Student: The binder covers a helical surface of PaREP6, from Thermoprotei, where hydrophobic side chains lie among charged ones. The target sequence is: MELLEEWRKADEEARRIRRESADWNFIEKQPELIKTALKLLVETGDLKMISKLFDIPLSELNDLRLKAKILLVLS

The starting nanobody, numbered sequentially along its chain, is: QVQLQESGGGLVQAGGSLRLSCAASGSIFSIDAMGWYRQAPGKQRELVAVIVDGVTEYADSVKGRFTISRDNAKNTVYLQMDSLRPEDTAVYYCNAVQEEDDRGGYWGQGTQVTVSS

Co-folded model of the target and the binder:
Amino acid sequence: MELLEEWRKADEEARRIRRESADWNFIEKQPELIKTALKLLVETGDLKMISKLFDIPLSELNDLRLKAKILLVLS
Amino acid sequence: QVQLQESGGGLVQAGGSLRLSCAASGSIFSIDAMGWYRQAPGKQRELVAVIVDGVTEYADSVKGRFTISRDNAKNTVYLQMDSLRPEDTAVYYCNAVQEEDDRGGYWGQGTQVTVSS
């Protein structure tokens, strides 16, 4: 079914956009926990899951995401 | 709800290897992420390794020596620890996140790893 292939391509494109938009200088300067969380956010785009995995409040992680210029798909 | 059980810890000489396992059970719908943290006496719990949708990340102190992997069919995460050093001595905790749950992550009780010189 081509629908699954289109979802895969869309996911890959969203990841590419996040990698390209991200401010890697900002990310690399963060403390190790935050740096790791932001790198995973670039790869996954899943703010809620990263918030839970790293025990970072969602609002705080989203603020860090914005500072890191990680572009998520419009909610 | 979700229970995590770590195993594989123990006493090992510096330069040795250990493989930790963490099996999830209970009310499992879809575990999206799993990871390992460690805590040495008198120190804060620190990140060791995480795996999310096949993407892995490691703390700088263990990169190149530790490998995280996951068996999705068994809801089990592993930590292969090679070239162990005395500073790796800690209690190692597994955690997991299930997106469908509103609560934060689930934690195991920990397994002791002791590396002697």

Tutor: Every structure and outcome we discuss is computed, not measured. Each trial changes the incumbent, the best binder so far, and is compared with it.

Student: Could glycine 105 to serine, in CDR3, boost binding?

Tutor: Yes, predicted binding rises, and this becomes the incumbent. Both residues only graze target Lys52, so contacts don't explain the gain.

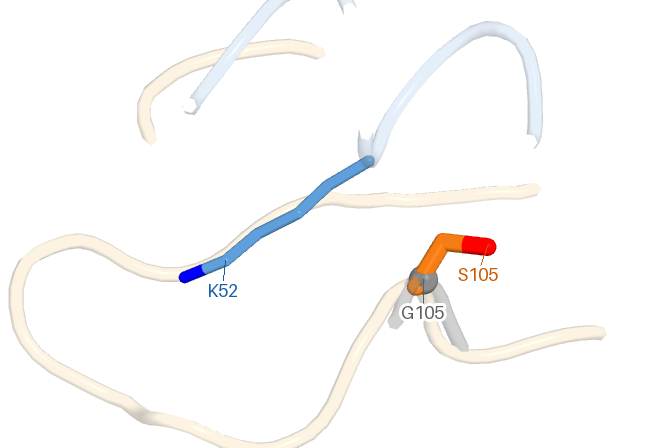
Glycine 105 to serine near target Lys52, with the old side chain gray, the new orange and target residues blue. These views use one predicted model apiece and draw its polar contacts as dashes; only those that persist from model to model count as bonds in the text.

Student: Does affinity improve with valine 52 to tyrosine in CDR2, plus aspartate 102 to serine and glycine 104 to threonine in CDR3?

Tutor: No, predicted affinity drops. Tyr52 hydrogen-bonds to target Asp46 but gives up valine's packing on target Leu40. Ser102 loses a salt bridge to target Lys48, and binder Asp101 loses its backbone hydrogen bond to target Lys52. No single change can be blamed.

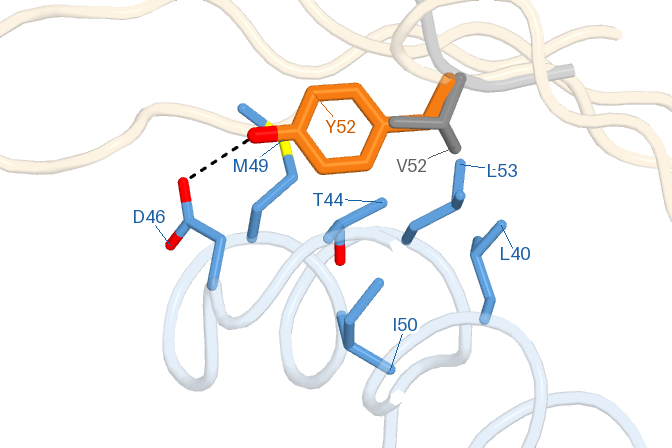
Valine 52 to tyrosine among target Leu40, Thr44, Asp46 and Met49.

Student: Will the target be bound less tightly after glutamate 57 to aspartate, in CDR2?

Tutor: Yes, less tightly, the model predicts. Glutamate lies against target Thr36, Lys39 and Leu40, while aspartate keeps only Thr36. The charge is the same, so reach probably matters.

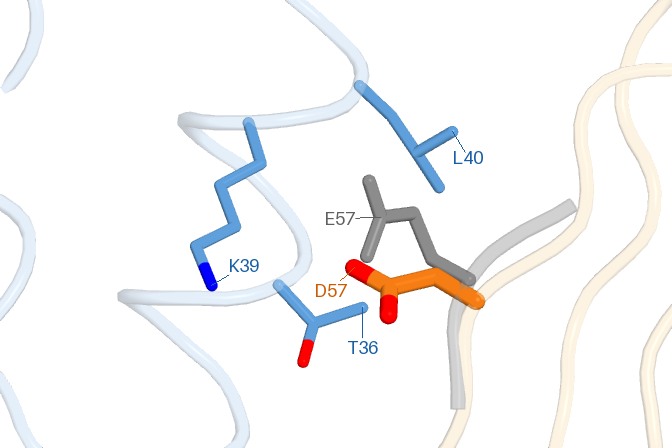
Glutamate 57 to aspartate beside target Thr36, Lys39 and Leu40.

Student: Would tyrosine 58 to phenylalanine in CDR2, with aspartate 101 to tyrosine and arginine 103 to leucine in CDR3, leave binding unaffected?

Tutor: No, predicted binding falls. Leu103 gains packing on target Lys48, Met49 and Lys52, and a backbone hydrogen bond to Lys52. But Tyr101 loses aspartate's bond to that lysine, and binder Asn95 loses its bond to the target Leu53 backbone. Position 58 stays peripheral. The losses may outweigh the gains.

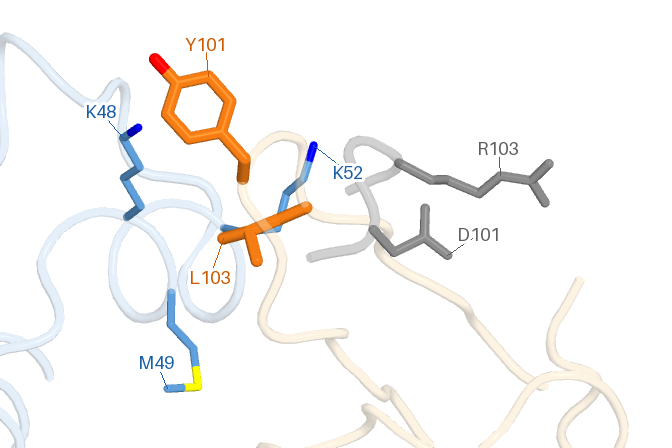
Arginine 103 to leucine and aspartate 101 to tyrosine near target Lys48, Met49 and Lys52, with the old binder laid onto the new pose.

Student: Could serine 105 to glutamate give a tighter hold?

Tutor: No, the modelled hold is looser. Where serine brushed target Lys52, glutamate brings negative charge near target Asp55, suggesting repulsion. Binder Asp101 also loses its bond to Lys52.

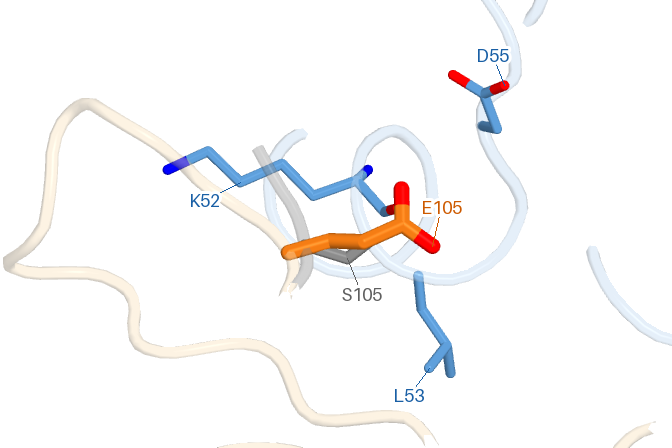
Serine 105 to glutamate near target Lys52, Leu53 and Asp55.

Student: Which way does glutamate 99 to tryptophan, in CDR3, shift affinity?

Tutor: Downward, by prediction. Glutamate has no stable contact in the incumbent, and the large ring only skims target Met49 and Lys52. The contacts leave this drop unexplained.

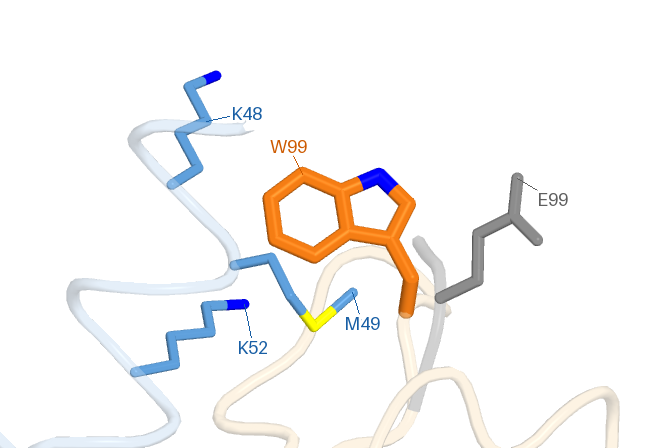
Glutamate 99 to tryptophan near target Lys48, Met49 and Lys52.

Student: Could valine 52 to threonine, glutamate 57 to tryptophan and, in CDR3, valine 97 to glutamate boost binding?

Tutor: No, predicted binding falls sharply, and the binder cannot be placed reliably. In the incumbent, Val52 rests on target Leu40, Thr44 and Met49, and Val97 on target Lys52 and Leu53. Polar replacements may suit these largely hydrophobic contacts poorly, or tryptophan may crowd position 57.

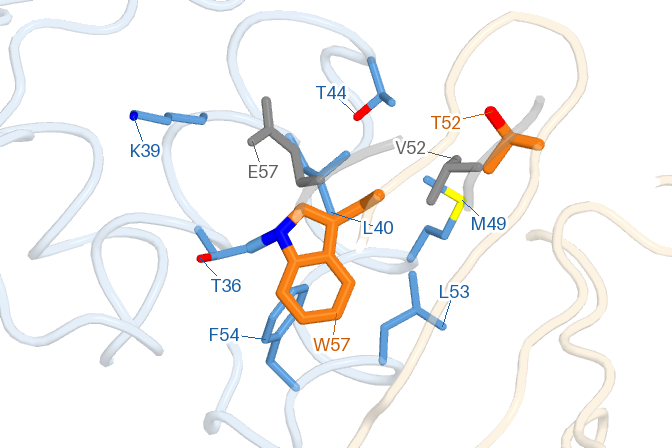
Glutamate 57 to tryptophan and valine 52 to threonine, with target Lys39, Leu40, Thr44 and Met49.

Student: Does affinity improve with valine 50 to phenylalanine in CDR2, tyrosine 58 to serine and arginine 103 to isoleucine?

Tutor: No, computed affinity drops. Phe50 keeps valine's contacts with target Leu40, Leu53 and Phe54 and adds Thr36, while Ile103 gains a backbone hydrogen bond to target Lys52. However, binder Val55 comes off Leu40, and Ser58 loses tyrosine's faint contacts. The new ring may wedge the surfaces apart, though its effect isn't isolated.

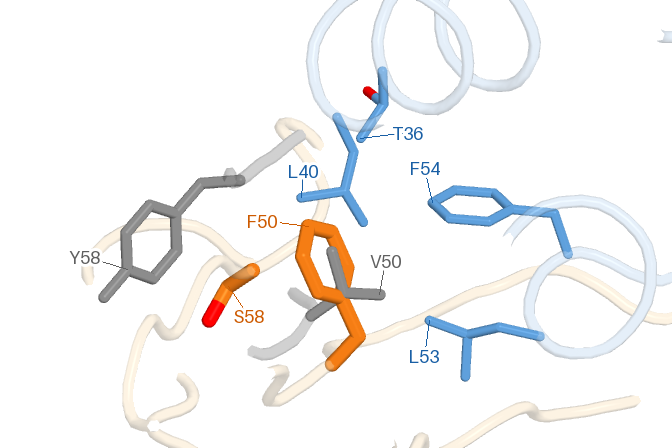
Valine 50 to phenylalanine and tyrosine 58 to serine, with target Thr36, Leu40, Leu53 and Phe54.

Student: Is the target bound less tightly after valine 55 to histidine, glutamate 57 to tyrosine and alanine 59 to histidine, all in CDR2?

Tutor: Yes, far less tightly in the prediction, with no trustworthy arrangement of the complex. The original residues lie along the target helix running from Glu32 to Glu43. Rings at all these positions may be too bulky for that close fit.

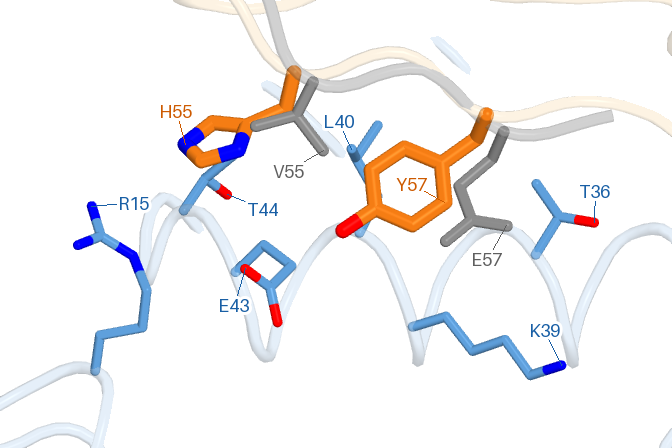
Glutamate 57 to tyrosine and valine 55 to histidine, with target Thr36, Lys39, Leu40 and Glu43.

Student: Would arginine 103 to glutamate leave binding unaffected?

Tutor: Yes, predicted binding is essentially unaffected, so the incumbent stays. Either residue only brushes target Lys52, which may be why reversing the charge matters so little.

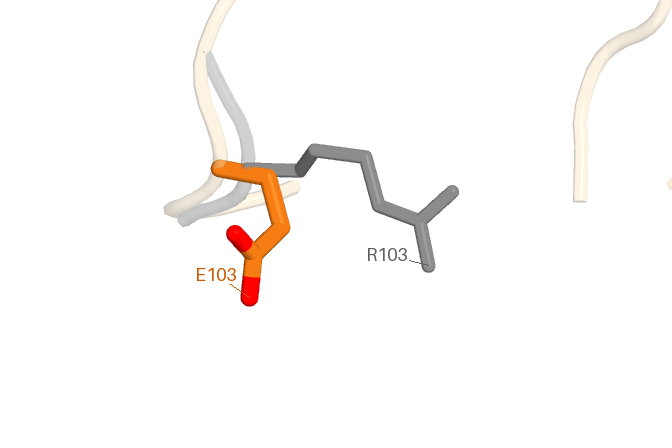
Arginine 103 to glutamate, with no target residue close enough to draw.

Student: Could phenylalanine 29 to serine and methionine 34 to tryptophan in CDR1, with valine 55 to alanine, tighten the hold?

Tutor: Yes, the predicted hold is tighter, and all three enter the incumbent. Position 29 has no stable target contact either way, and position 34 just grazes target Leu53. Ala55 touches target Leu40 and Glu43 more lightly than valine did. Less bulk might ease the fit, but the credit can't be divided.

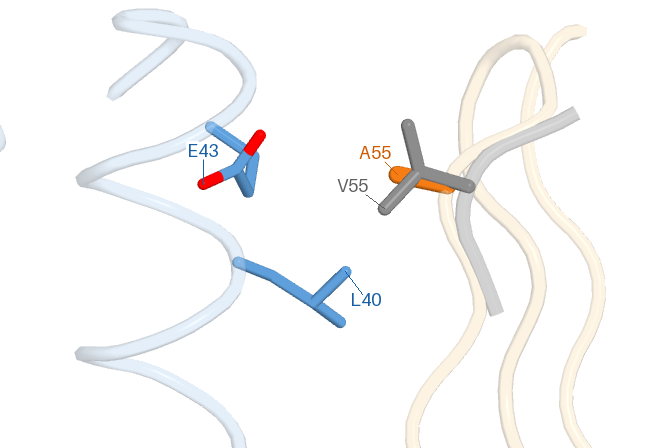
Valine 55 to alanine beside target Leu40 and Glu43.

Student: Which way does affinity move with tryptophan 34 to methionine, alanine 55 to valine and glutamate 99 to lysine?

Tutor: Downward, the model says. Val55 regains its packing on target Leu40 and Glu43, Met34 remains marginal, and Lys99 skims target Asp46 and Lys52. This fits a benefit from Ala55 or Trp34, but the lysine could also be responsible.

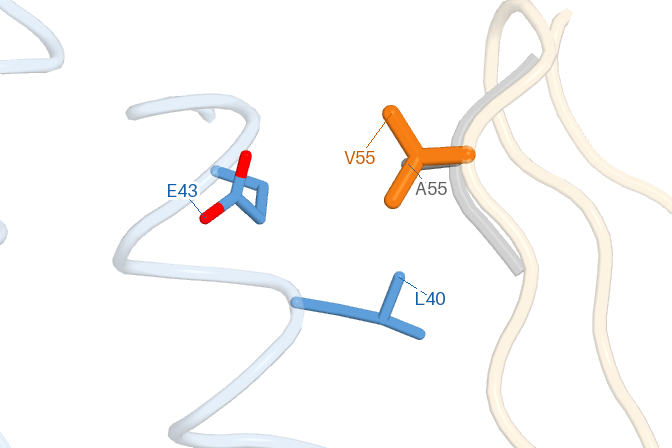
Alanine 55 to valine beside target Leu40 and Glu43.

Student: Could glycine 35 to lysine, in CDR1, boost binding?

Tutor: No, it is predicted to reduce binding. Glycine hardly meets target Leu53, whereas lysine packs against it and hydrogen-bonds to its backbone. Yet binder Tyr37 loses its own bond to that backbone, and binder Ala33 and Val52 leave target Met49. The long side chain seems to disturb its neighbors.

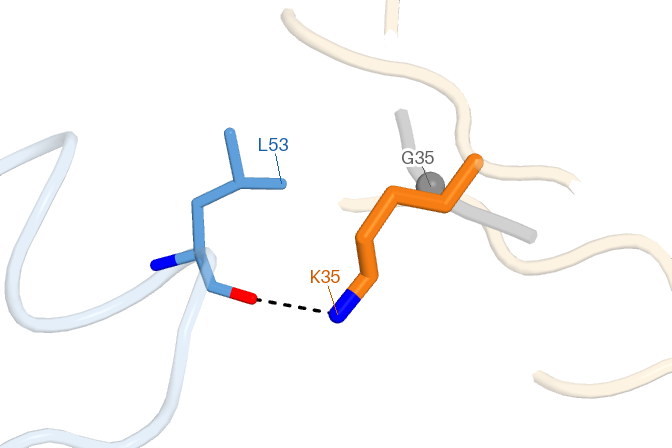
Glycine 35 to lysine beside target Leu53.

Student: Does aspartate 53 to glycine, in CDR2, improve affinity?

Tutor: No, predicted affinity is steady, and the incumbent stands. Aspartate's light touch on target Met49 disappears, and binder Val97 replaces binder Val52 against that methionine. The aspartate appears to contribute little.

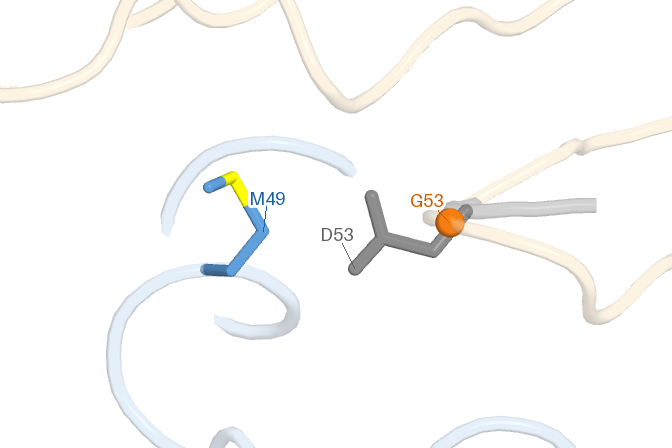
Aspartate 53 to glycine near target Met49.

Student: Will the target be bound less tightly after valine 52 to alanine?

Tutor: No, far more tightly by prediction, making this the incumbent. Alanine keeps target Leu40 and Met49 but gives up Thr44, and binder Asp32 leaves Met49. A smaller side chain may let the surfaces settle together, consistent with the losses in the trials containing tyrosine or threonine here.

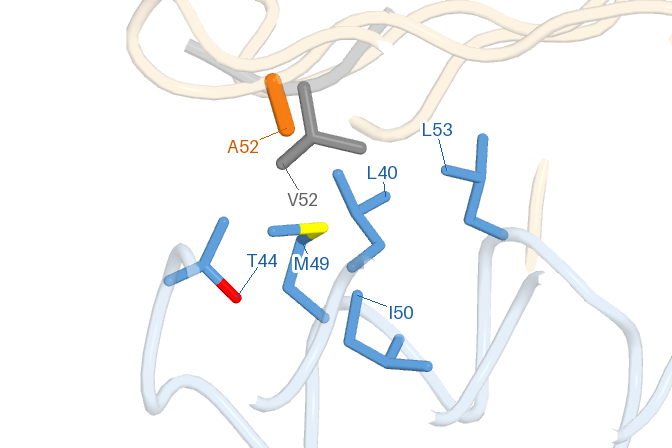
Valine 52 to alanine among target Leu40, Thr44, Met49 and Leu53.

Student: Would tryptophan 34 to phenylalanine leave binding unaffected?

Tutor: Yes, expected binding is about the same, so tryptophan stays. Both rings make only glancing contact with target Leu53, and either seems acceptable.

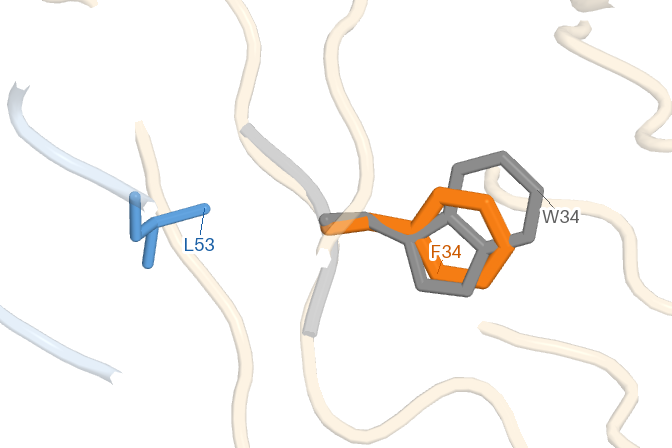
Tryptophan 34 to phenylalanine near target Leu53.

Student: Could aspartate 53 to glutamate give a tighter hold?

Tutor: No, the modelled hold stays similar, and aspartate remains. Both just brush target Thr44, so the extra length finds no new partner.

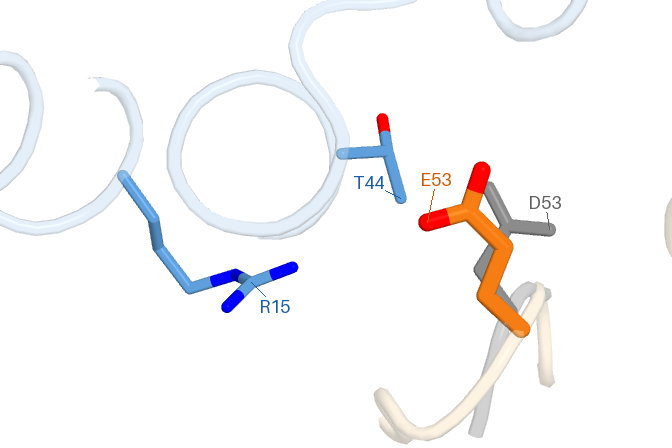
Aspartate 53 to glutamate near target Arg15 and Thr44.

Student: Which way do aspartate 53 to serine, glutamate 57 to aspartate and glycine 104 to serine shift affinity?

Tutor: Downward, in the prediction. Asp57 again loses target Lys39 and Leu40, touching Thr36 instead. Binder Arg103 gains a salt bridge to target Asp46, but binder Asp60 loses one to target Lys35, and binder Asp101 loses its bond to target Lys52. The serines make little contact. Asp57 is the likeliest cause, since it is unfavorable alone.

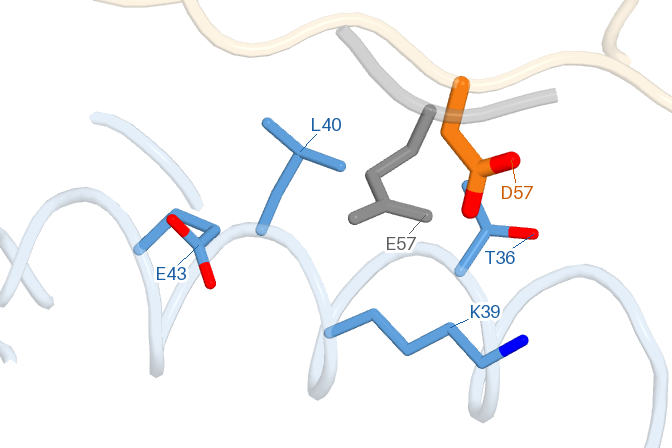
Glutamate 57 to aspartate beside target Thr36, Lys39, Leu40 and Glu43.

Student: Which design is best overall?

Tutor: The incumbent from valine 52 to alanine, which also carries Ser29, Trp34, Ala55 and Ser105. It is predicted to bind far better than the start, with a confidently modelled interface. Its sequence is: QVQLQESGGGLVQAGGSLRLSCAASGSISSIDAWGWYRQAPGKQRELVAVIADGATEYADSVKGRFTISRDNAKNTVYLQMDSLRPEDTAVYYCNAVQEEDDRGSYWGQGTQVTVSS

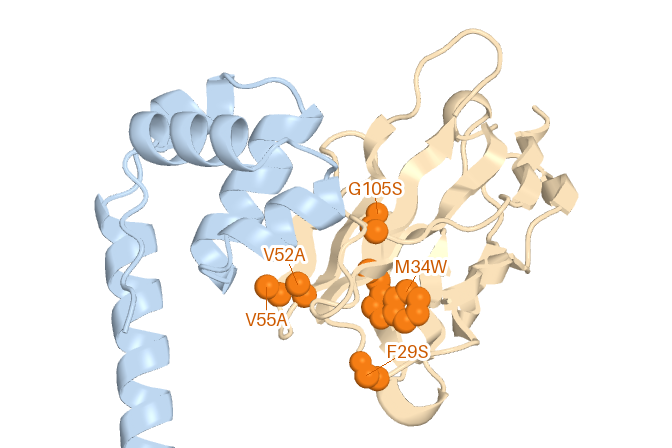
The final complex, with the target pale blue, the binder pale orange and side chains that differ from the start as orange spheres.

Student: So what does this target want from a binder?

Tutor: The predictions favor compact, nonpolar side chains against its Leu40, Met49, Leu53 and Phe54. Binder Ala33, Val50, Ala52 and Val97 supply them, with framework Leu47 alongside, and alanine at 52 gives the clearest gain. They also favor leaving binder Gly35 small, serine at 105, and glutamate at 57, long enough to reach target Lys39 and Leu40.

Polar contacts complete the favored interface: binder Tyr37 and Asn95 bond to the target Leu53 backbone, binder Asp101 to target Lys52, and binder Asp60 pairs with target Lys35. Binder positions 53 and 103 look tolerant. The predictions argue against clusters of bulky rings in CDR2, negative charge near target Asp55, and new contacts that displace established ones.